# Designing a minibinder for Funneliformis 1862_t:CDS:1

The target is 1862_t:CDS:1 from Funneliformis, or possibly one domain of it.

Target sequence: MDSNIHMSNSSYYKLLDFSRTKLMVSLFANAFWKFRPVIILKSVTNIFKSEIPLFSSFSIHSGVFTWDHKWIFIISYFRIHRTNAIASIALLKVIFKEPSGKTIKPEVLFETSGFFKNESIEEKEETENKRQSRMKLVEQIFPNELFDETFARDFLNDLKAKSNNNVAAKL

Starting binder sequence: RRKFYYELEKIDDDDDDGALFRLTVRLYDDDDDDDDPLLYFEFRSPNPDTLRLYAAVVYDFFFRRR

Backbone model:
């Protein structure tokens, strides 16, 4: 029985961040040399499916999940070796910008880094189909409707209305 | 031979959703008295602990790999 890492709950997020950071730096190293980029780590969303048992053998996997015209989505997950189950998934939303504030498009980053260089026409179509399918999954997992400002504002107004009904607090 | 500098600072930048932290990274060639760094980039995040991890990874990847 292999037991390589004993994980506490407090260390979990640090291992995910470390794996994502190593991936991003290694994948896009050429862009750091070429563009002097400003890299904005917009958000991280975590989905926990199960605990990682003490003394369990696991691995951490990270990769580019998908992208659109300006954002790159990096996925990370823990896989428990004994059960072959995914214990958790994390999705990081990242944008690269020039110092001027102009977005460096993901396609430019991939080209600079040598990705997709020798794809056939069929391979390019397959890559685009996968990109689109995965992007639809991102939109379903993180629907913009959940972060509608109108919803948040209405909730806050309801809380204020309850506070203002306390007439005994007036002097 | 080469010198690695980083700086972590809090910034008030409202274009993203509140207060952010910025990690600036610079790499200089010690032999080339030029003020222009060989490598310059920034990471921005609301979580400074994330940026501390990035500093360690970037240092290992760009400076210690010789």
């Amino acid at each position: 029985m292999d037991s390589n890492i004993h994980m506490s709950n407090s260390s979990y997020y640090k291992l995910l961040d470390f794996s994502r950071t190593k991936l991003m730096v290694s994948l896009f190293a050429n862009a750091f040399w070429k563009f002097r980029p400003v890299i904005i780590l917009k958000s991280v969303t975590n989905i926990f499916k199960s605990e990682i048992p003490l003394f369990s053998s696991f691995s951490i996997h990270s990769g580019v999940f998908t992208w659109d015209h300006k954002w790159i989505f990096i996925i990370s997950y823990f896989r428990i070796h004994r059960t072959n189950a995914i214990a958790s998934i994390a999705l990081l939303k990242v944008i690269f910008k020039e110092p001027s504030g102009k977005t460096i498009k993901p396609e430019v980053l991939f080209e600079t880094s040598g990705f997709f260089k020798n794809e056939s026409i069929e391979e390019k179509e397959e890559t685009e189909n996968k990109r689109q399918s995965r992007m639809k999954l991102v939109e379903q997992i993180f629907p913009n409707e959940l972060f509608d400002e109108t919803f948040a504002r209405d909730f806050l107004n309801d809380l204020k209305a309850k506070s203002n009904n306390n007439v005994a607090a007036k002097l | 031979r080469r010198k690695f500098y980083y700086e972590l600072e809090k910034i008030d930048d409202d274009d993203d959703d509140g207060a952010l932290f910025r990690l600036t990274v610079r790499l200089y060639d010690d032999d080339d008295d030029d003020d222009d760094p060989l490598l310059y980039f920034e990471f921005r995040s609301p979580n400074p602990d994330t940026l501390r991890l990035y500093a360690a990874v970037v240092y290992d990847f760009f400076f210690r790999r010789r």

All structures and binding outcomes here are predicted by computer, and none is an experimental measurement.

## The binder's third strand and helix

What happens when the binder takes E42→Q and F62→M together?

Computed binding goes down sharply, and the complex cannot be modelled with confidence. In the parent sequence, strand residue E42 makes backbone hydrogen bonds with target P37 and I39 and rests against V38. Binder F62, on the helix, covers target V25, A29, F32 and W33. Methionine may be a poor replacement for a ring on that aromatic patch, but this step cannot separate the substitutions.

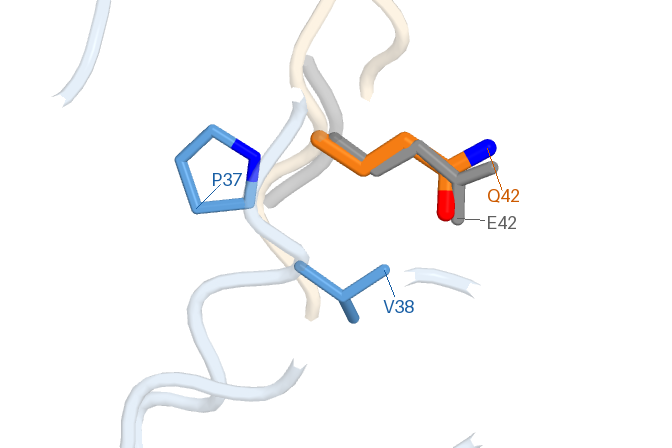
E42→Q near target P37 and V38, with the old side chain gray, the new one orange and target residues blue. These views use one predicted model apiece and draw its polar contacts as dashes; some don't hold up in repeat predictions, and the text doesn't count them.

How does F61→L fare in the binder's helix?

Computed binding goes down, leaving no reliable pose. Binder F61 lies across target V25, S26 and A29. Leucine is also hydrophobic, so its branched shape may fit these small residues less well than a flat ring.

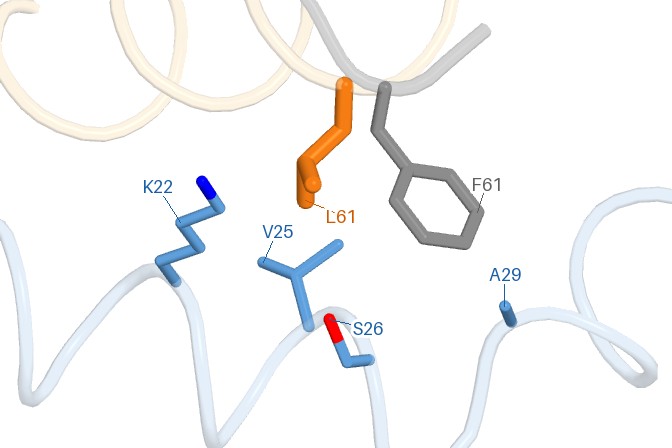
F61→L beside target K22, V25, S26 and A29.

What follows from L39→W in the binder's strand and T50→H in its helix?

There is a large drop in computed binding, and the binder's placement becomes uncertain. Its L39 nestles against target F32 and W33, while its T50 hydrogen-bonds to target D17. Both replacements are bulkier, so either crowding or a lost hydrogen bond could be responsible.

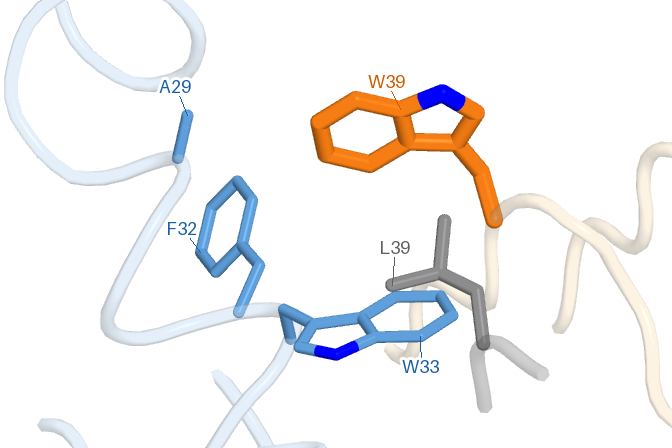
L39→W beside target A29, F32 and W33.

What is the effect of E42→G with L51→A in the binder?

Computed binding goes far down, with no dependable complex. Binder L51 only grazes target L41, whereas binder E42 pairs with the target's strand. Glycine keeps the backbone groups needed for pairing but may make the strand too flexible. Trimming the helix leucine could also matter.

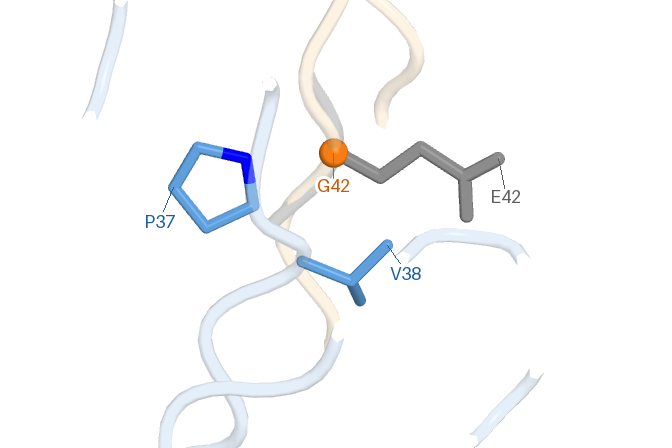
E42→G near target P37 and V38.

What does F61→H do in the binder's helix?

Computed binding goes up, and H61 joins the parent sequence. Histidine keeps the contacts with target V25 and A29 but gives up S26, and binder F62 loses touch with target V25. These losses do not explain the gain. Taken with the leucine result, it suggests that a flat ring suits this site, even a polar one.

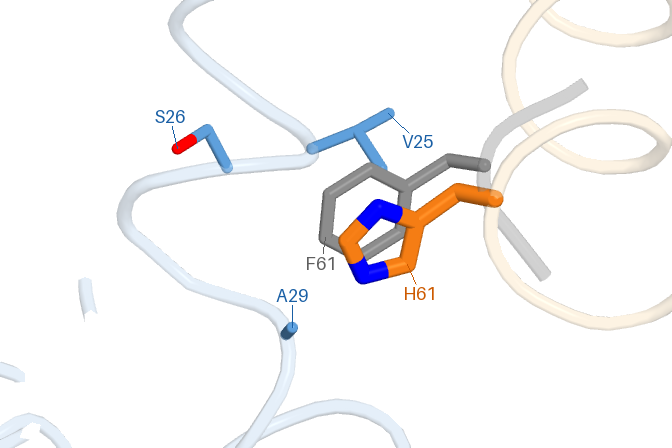
F61→H beside target V25, S26 and A29.

How does the binder respond to E42→A with F62→Y?

Computed binding goes down steeply, and no trustworthy pose emerges. Alanine offers less side chain to target V38 and favors strands only weakly. Tyrosine adds a hydroxyl to the ring that sits against target A29, F32 and W33. Either could be costly.

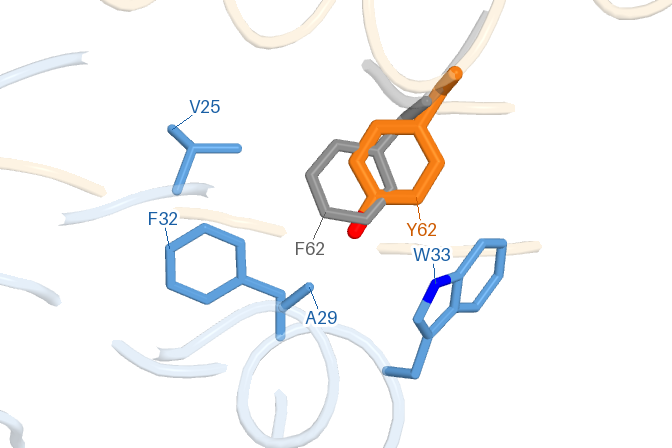
F62→Y laid onto the earlier design's pose, with target V25, A29, F32 and W33.

## The central strand and its surroundings

What comes of F41→M in the binder's strand and P46→E in the loop after it?

Computed binding goes up, so both substitutions are carried forward. M41 retains the phenylalanine's contact with target F32 but not with P37. Binder P46 only brushed target L41, and E46 has no lasting contact with the target. Meanwhile, binder L53 gains target F18 and T21. The helix may be settling more closely, though neither substitution can be credited alone.

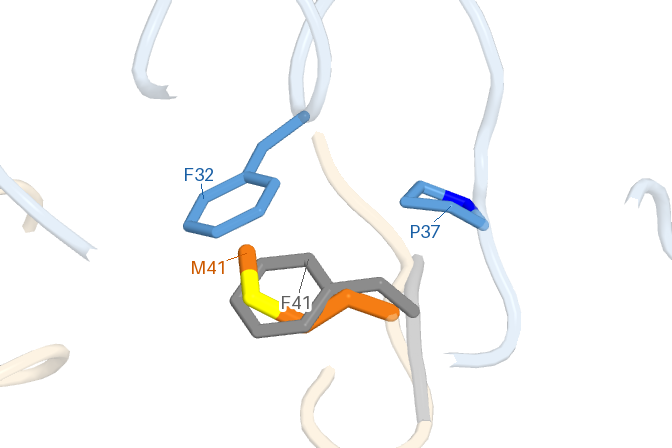
F41→M beside target F32 and P37.

Where do the binder substitutions D36→I and E42→K lead?

They send computed binding far down, with no well-defined complex. Binder D36, in a loop, forms a salt bridge with target R36 that isoleucine cannot make. Lysine reverses the charge at binder position 42, near a target strand flanked by R36 and K42. Both make the binder less negative, which plausibly suits this region poorly.

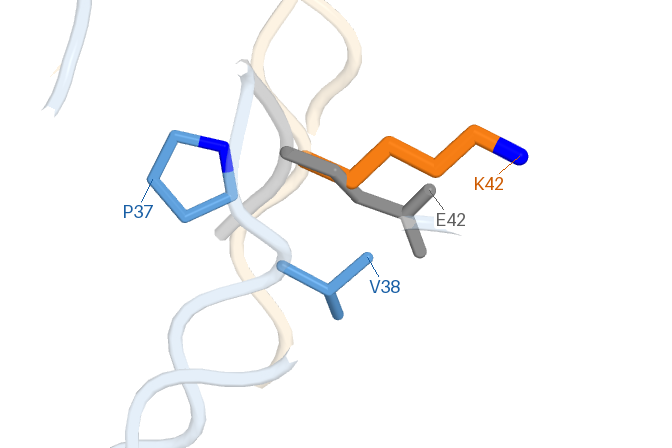
E42→K near target P37 and V38.

What happens with M41→E and V57→G in the binder?

Computed binding goes down heavily, and the pose is unresolved. Glutamate brings a charge to where M41 touches target F32. Glycine removes the side chain that meets target T21, K22 and V25, and it tends to destabilize helices. Each is a plausible cause, since both sites lose nonpolar packing.

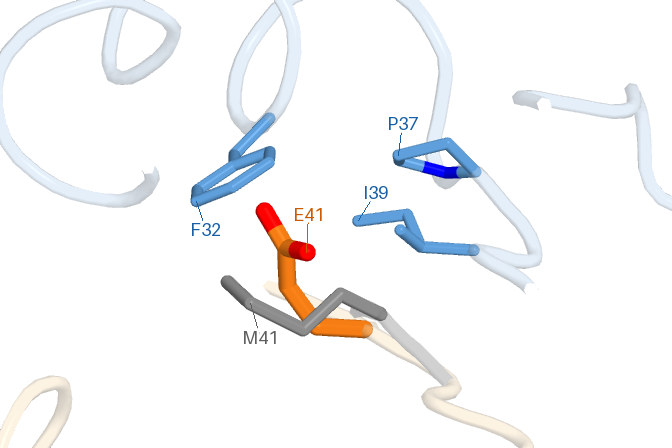
M41→E laid onto the earlier design's pose, with target F32, P37 and I39.

What about D36→E together with R44→A in the binder?

The fall in computed binding is large, and no convincing pose remains. Glutamate keeps the charge that pairs with target R36 but changes its reach. Binder R44 makes backbone hydrogen bonds with target I39 and L41 and lies along V38 and I40. Alanine could keep those bonds but would cover little of that surface. The share of each substitution is unknown.

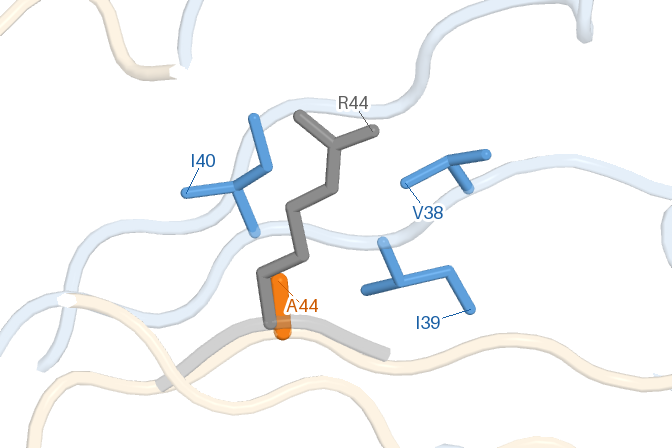
R44→A beside target V38, I39 and I40.

How do Y40→A in the binder's strand and Y54→V in its helix turn out?

Computed binding goes up, and the parent sequence takes both. A40 still touches target R36, as the tyrosine did. Binder Y54 reached target T21, M24, V25 and L41, while V54 keeps only T21. On the same helix, L53 trades target T21 for K14, and V57 picks up target F18. Less bulk may let the helix sit more comfortably, but the substitutions are not tested separately.

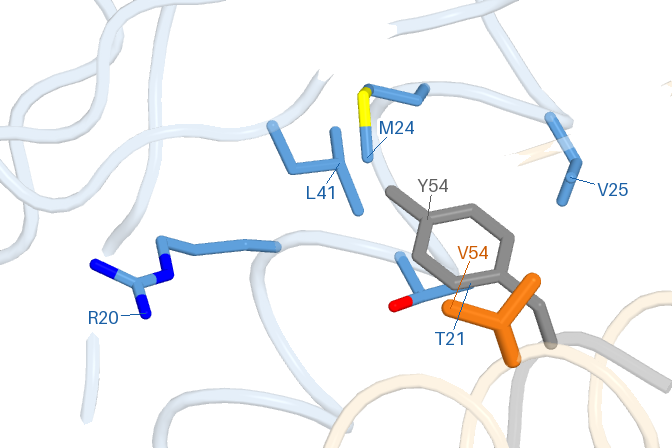
Y54→V among target R20, T21, M24, V25 and L41.

## Around target F32

What does the binder substitution F62→Y do by itself?

Computed binding goes down. Tyrosine stays against target F32 and W33 but loses V25 and A29, and a new contact between binder L38 and target W33 does not compensate. The hydroxyl probably fits poorly on this nonpolar patch and displaces the ring.

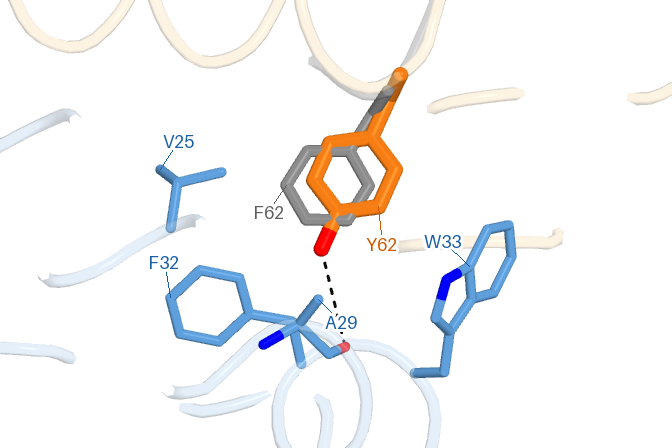
F62→Y beside target V25, A29, F32 and W33.

How does F43→M fare in the binder's strand?

Here computed binding goes a long way down. Binder F43 spans target F32 and I39, whereas methionine leaves F32 and touches I39 and L41. Binder D17 also loses its backbone hydrogen bond to target K42, and binder L53 comes away from target K14. The ring appears to brace the wider interface in a way a flexible chain cannot.

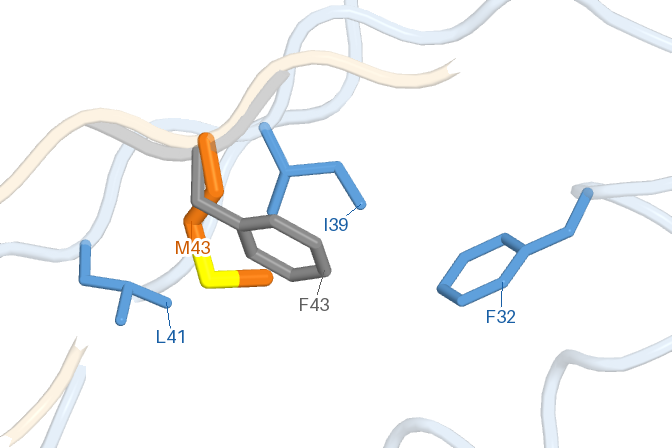
F43→M beside target F32, I39 and L41.

And F43→N at the same binder position?

Computed binding goes down sharply, this time without a credible pose. Asparagine puts a short, polar amide where the ring met target F32 and I39. Together with the methionine result, this suggests that the site needs both hydrophobicity and a broad, rigid shape.

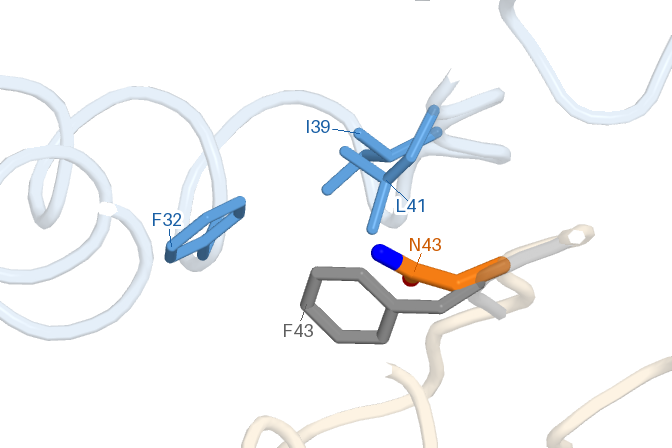
F43→N laid onto the earlier design's pose, with target F32, I39 and L41.

What results from combining L38→Y and F43→P in the binder's strand?

A steep drop in computed binding follows, and the pose is uncertain. Binder L38 only skims target W33 and R36. Proline removes the ring from target F32 and I39 and, lacking a backbone NH, tends to disrupt strands. The other substitutions at 43 make it the likelier cause, although tyrosine's part is not isolated.

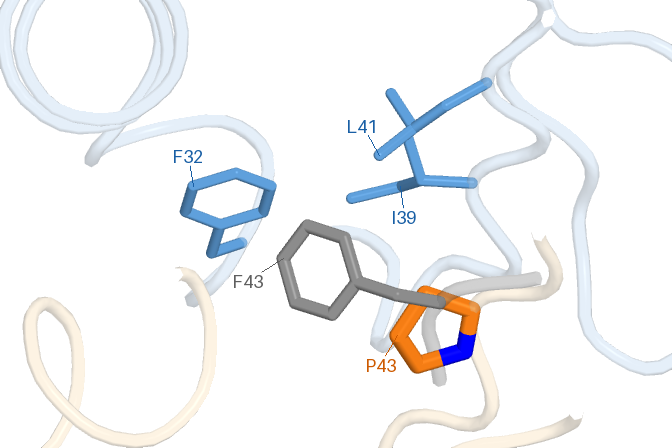
F43→P laid onto the earlier design's pose, with target F32, I39 and L41.

## The strand near target R36

What happens when the binder takes L38→I and E42→Q?

Computed binding stays about level, and the parent sequence is kept. Isoleucine skims target W33 and R36 as leucine did. Glutamine preserves the backbone bonds to target P37 and I39 and the contact with V38, so a negative charge seems dispensable here. That points toward F62→M as the trouble in the first step, although the parent sequence has since changed.

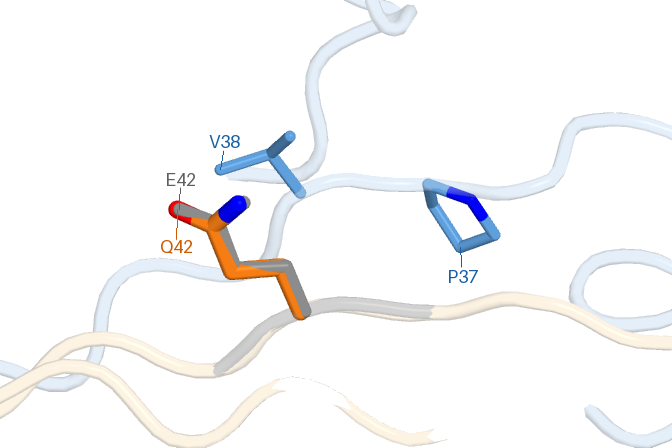
E42→Q near target P37 and V38.

What is the effect of P37→L in the binder's loop?

Computed binding goes down. The backbone hydrogen bond to target R36 survives, but neighboring binder D36 loses its salt bridge to that arginine. Proline's rigidity may hold the loop so that the aspartate can reach its partner.

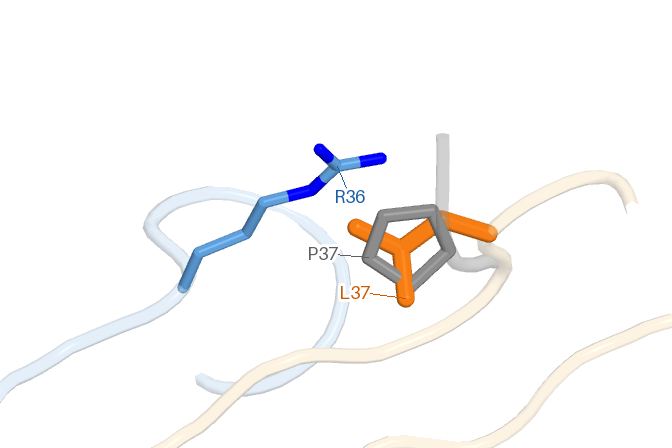
P37→L beside target R36.

How does the binder do with E42→N and F62→Y?

Computed binding goes down by a wide margin. N42 keeps target V38 and the backbone bond to I39 but loses the bond to P37. Y62 holds only target W33, and the salt bridge from binder D36 to target R36 disappears. Tyrosine alone costs less on this parent sequence, so asparagine, a poor strand former, probably adds to the loss.

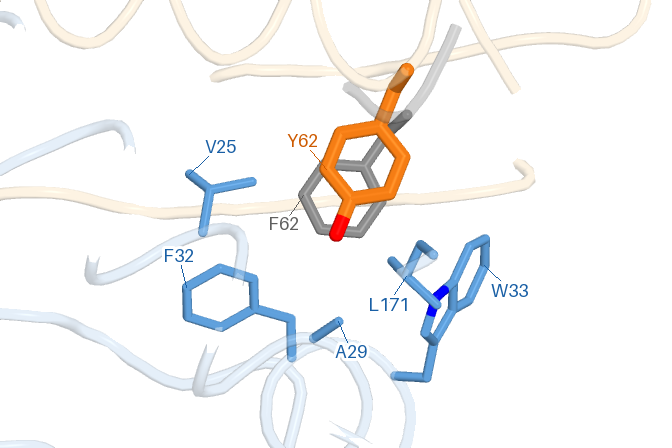
F62→Y with target V25, A29, F32, W33 and L171.

What does L38→Q do at the start of the binder's strand?

Computed binding is essentially unchanged, so the parent sequence stands. Glutamine settles against target W33, which leucine only skimmed. This peripheral position seems to accept polar and nonpolar side chains alike.

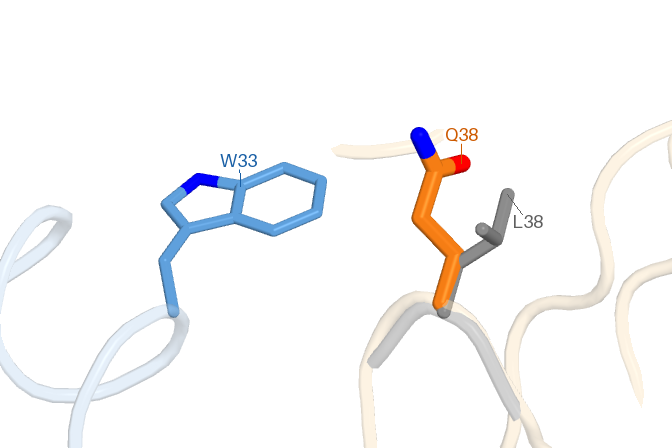
L38→Q beside target W33.

## What this target wants from a binder

The best design comes from the Y40→A and Y54→V step and also carries F41→M, P46→E and F61→H. Its computed binding is far above that of the starting binder, and its interface is predicted with confidence.

Final binder sequence: RRKFYYELEKIDDDDDDGALFRLTVRLYDDDDDDDDPLLAMEFRSENPDTLRLVAAVVYDHFFRRR

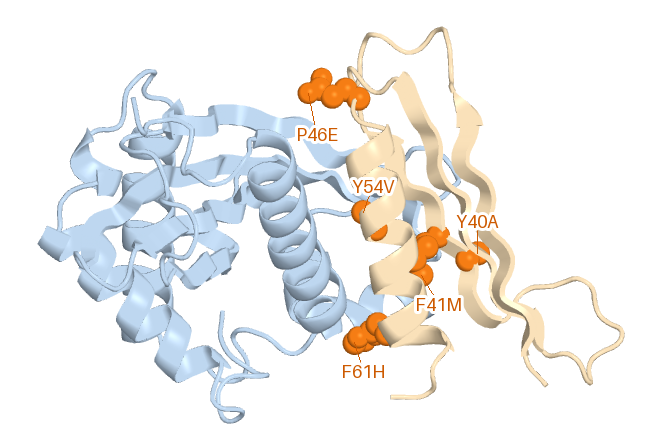
The final complex, with the target pale blue, the binder pale orange and side chains that differ from the start shown as orange spheres.

The predictions favor a binder strand whose positions 42 and 44 pair with the backbone of target P37, I39 and L41. Glutamate or glutamine works at 42, and arginine at 44 covers target V38 and I40. Just before this strand, binder D36 and P37 engage target R36.

Around target F32 and W33, they favor phenylalanine at binder positions 43 and 62, supported by nonpolar L39 and M41. Along the target's helix, the favored binder has T50 bonding to target D17, aliphatic L53, V54 and V57, and a flat ring at 61, preferably histidine. Position 38 is permissive, and 40 needs no large side chain.

The clearest things to avoid are methionine or asparagine at binder position 43, tyrosine at 62, and leucine at 37 or 61. Glycine or proline within the contacting strand, glycine in the helix, a charge against target F32 and loss of the acid facing target R36 also look unfavorable, though that evidence comes only from paired substitutions.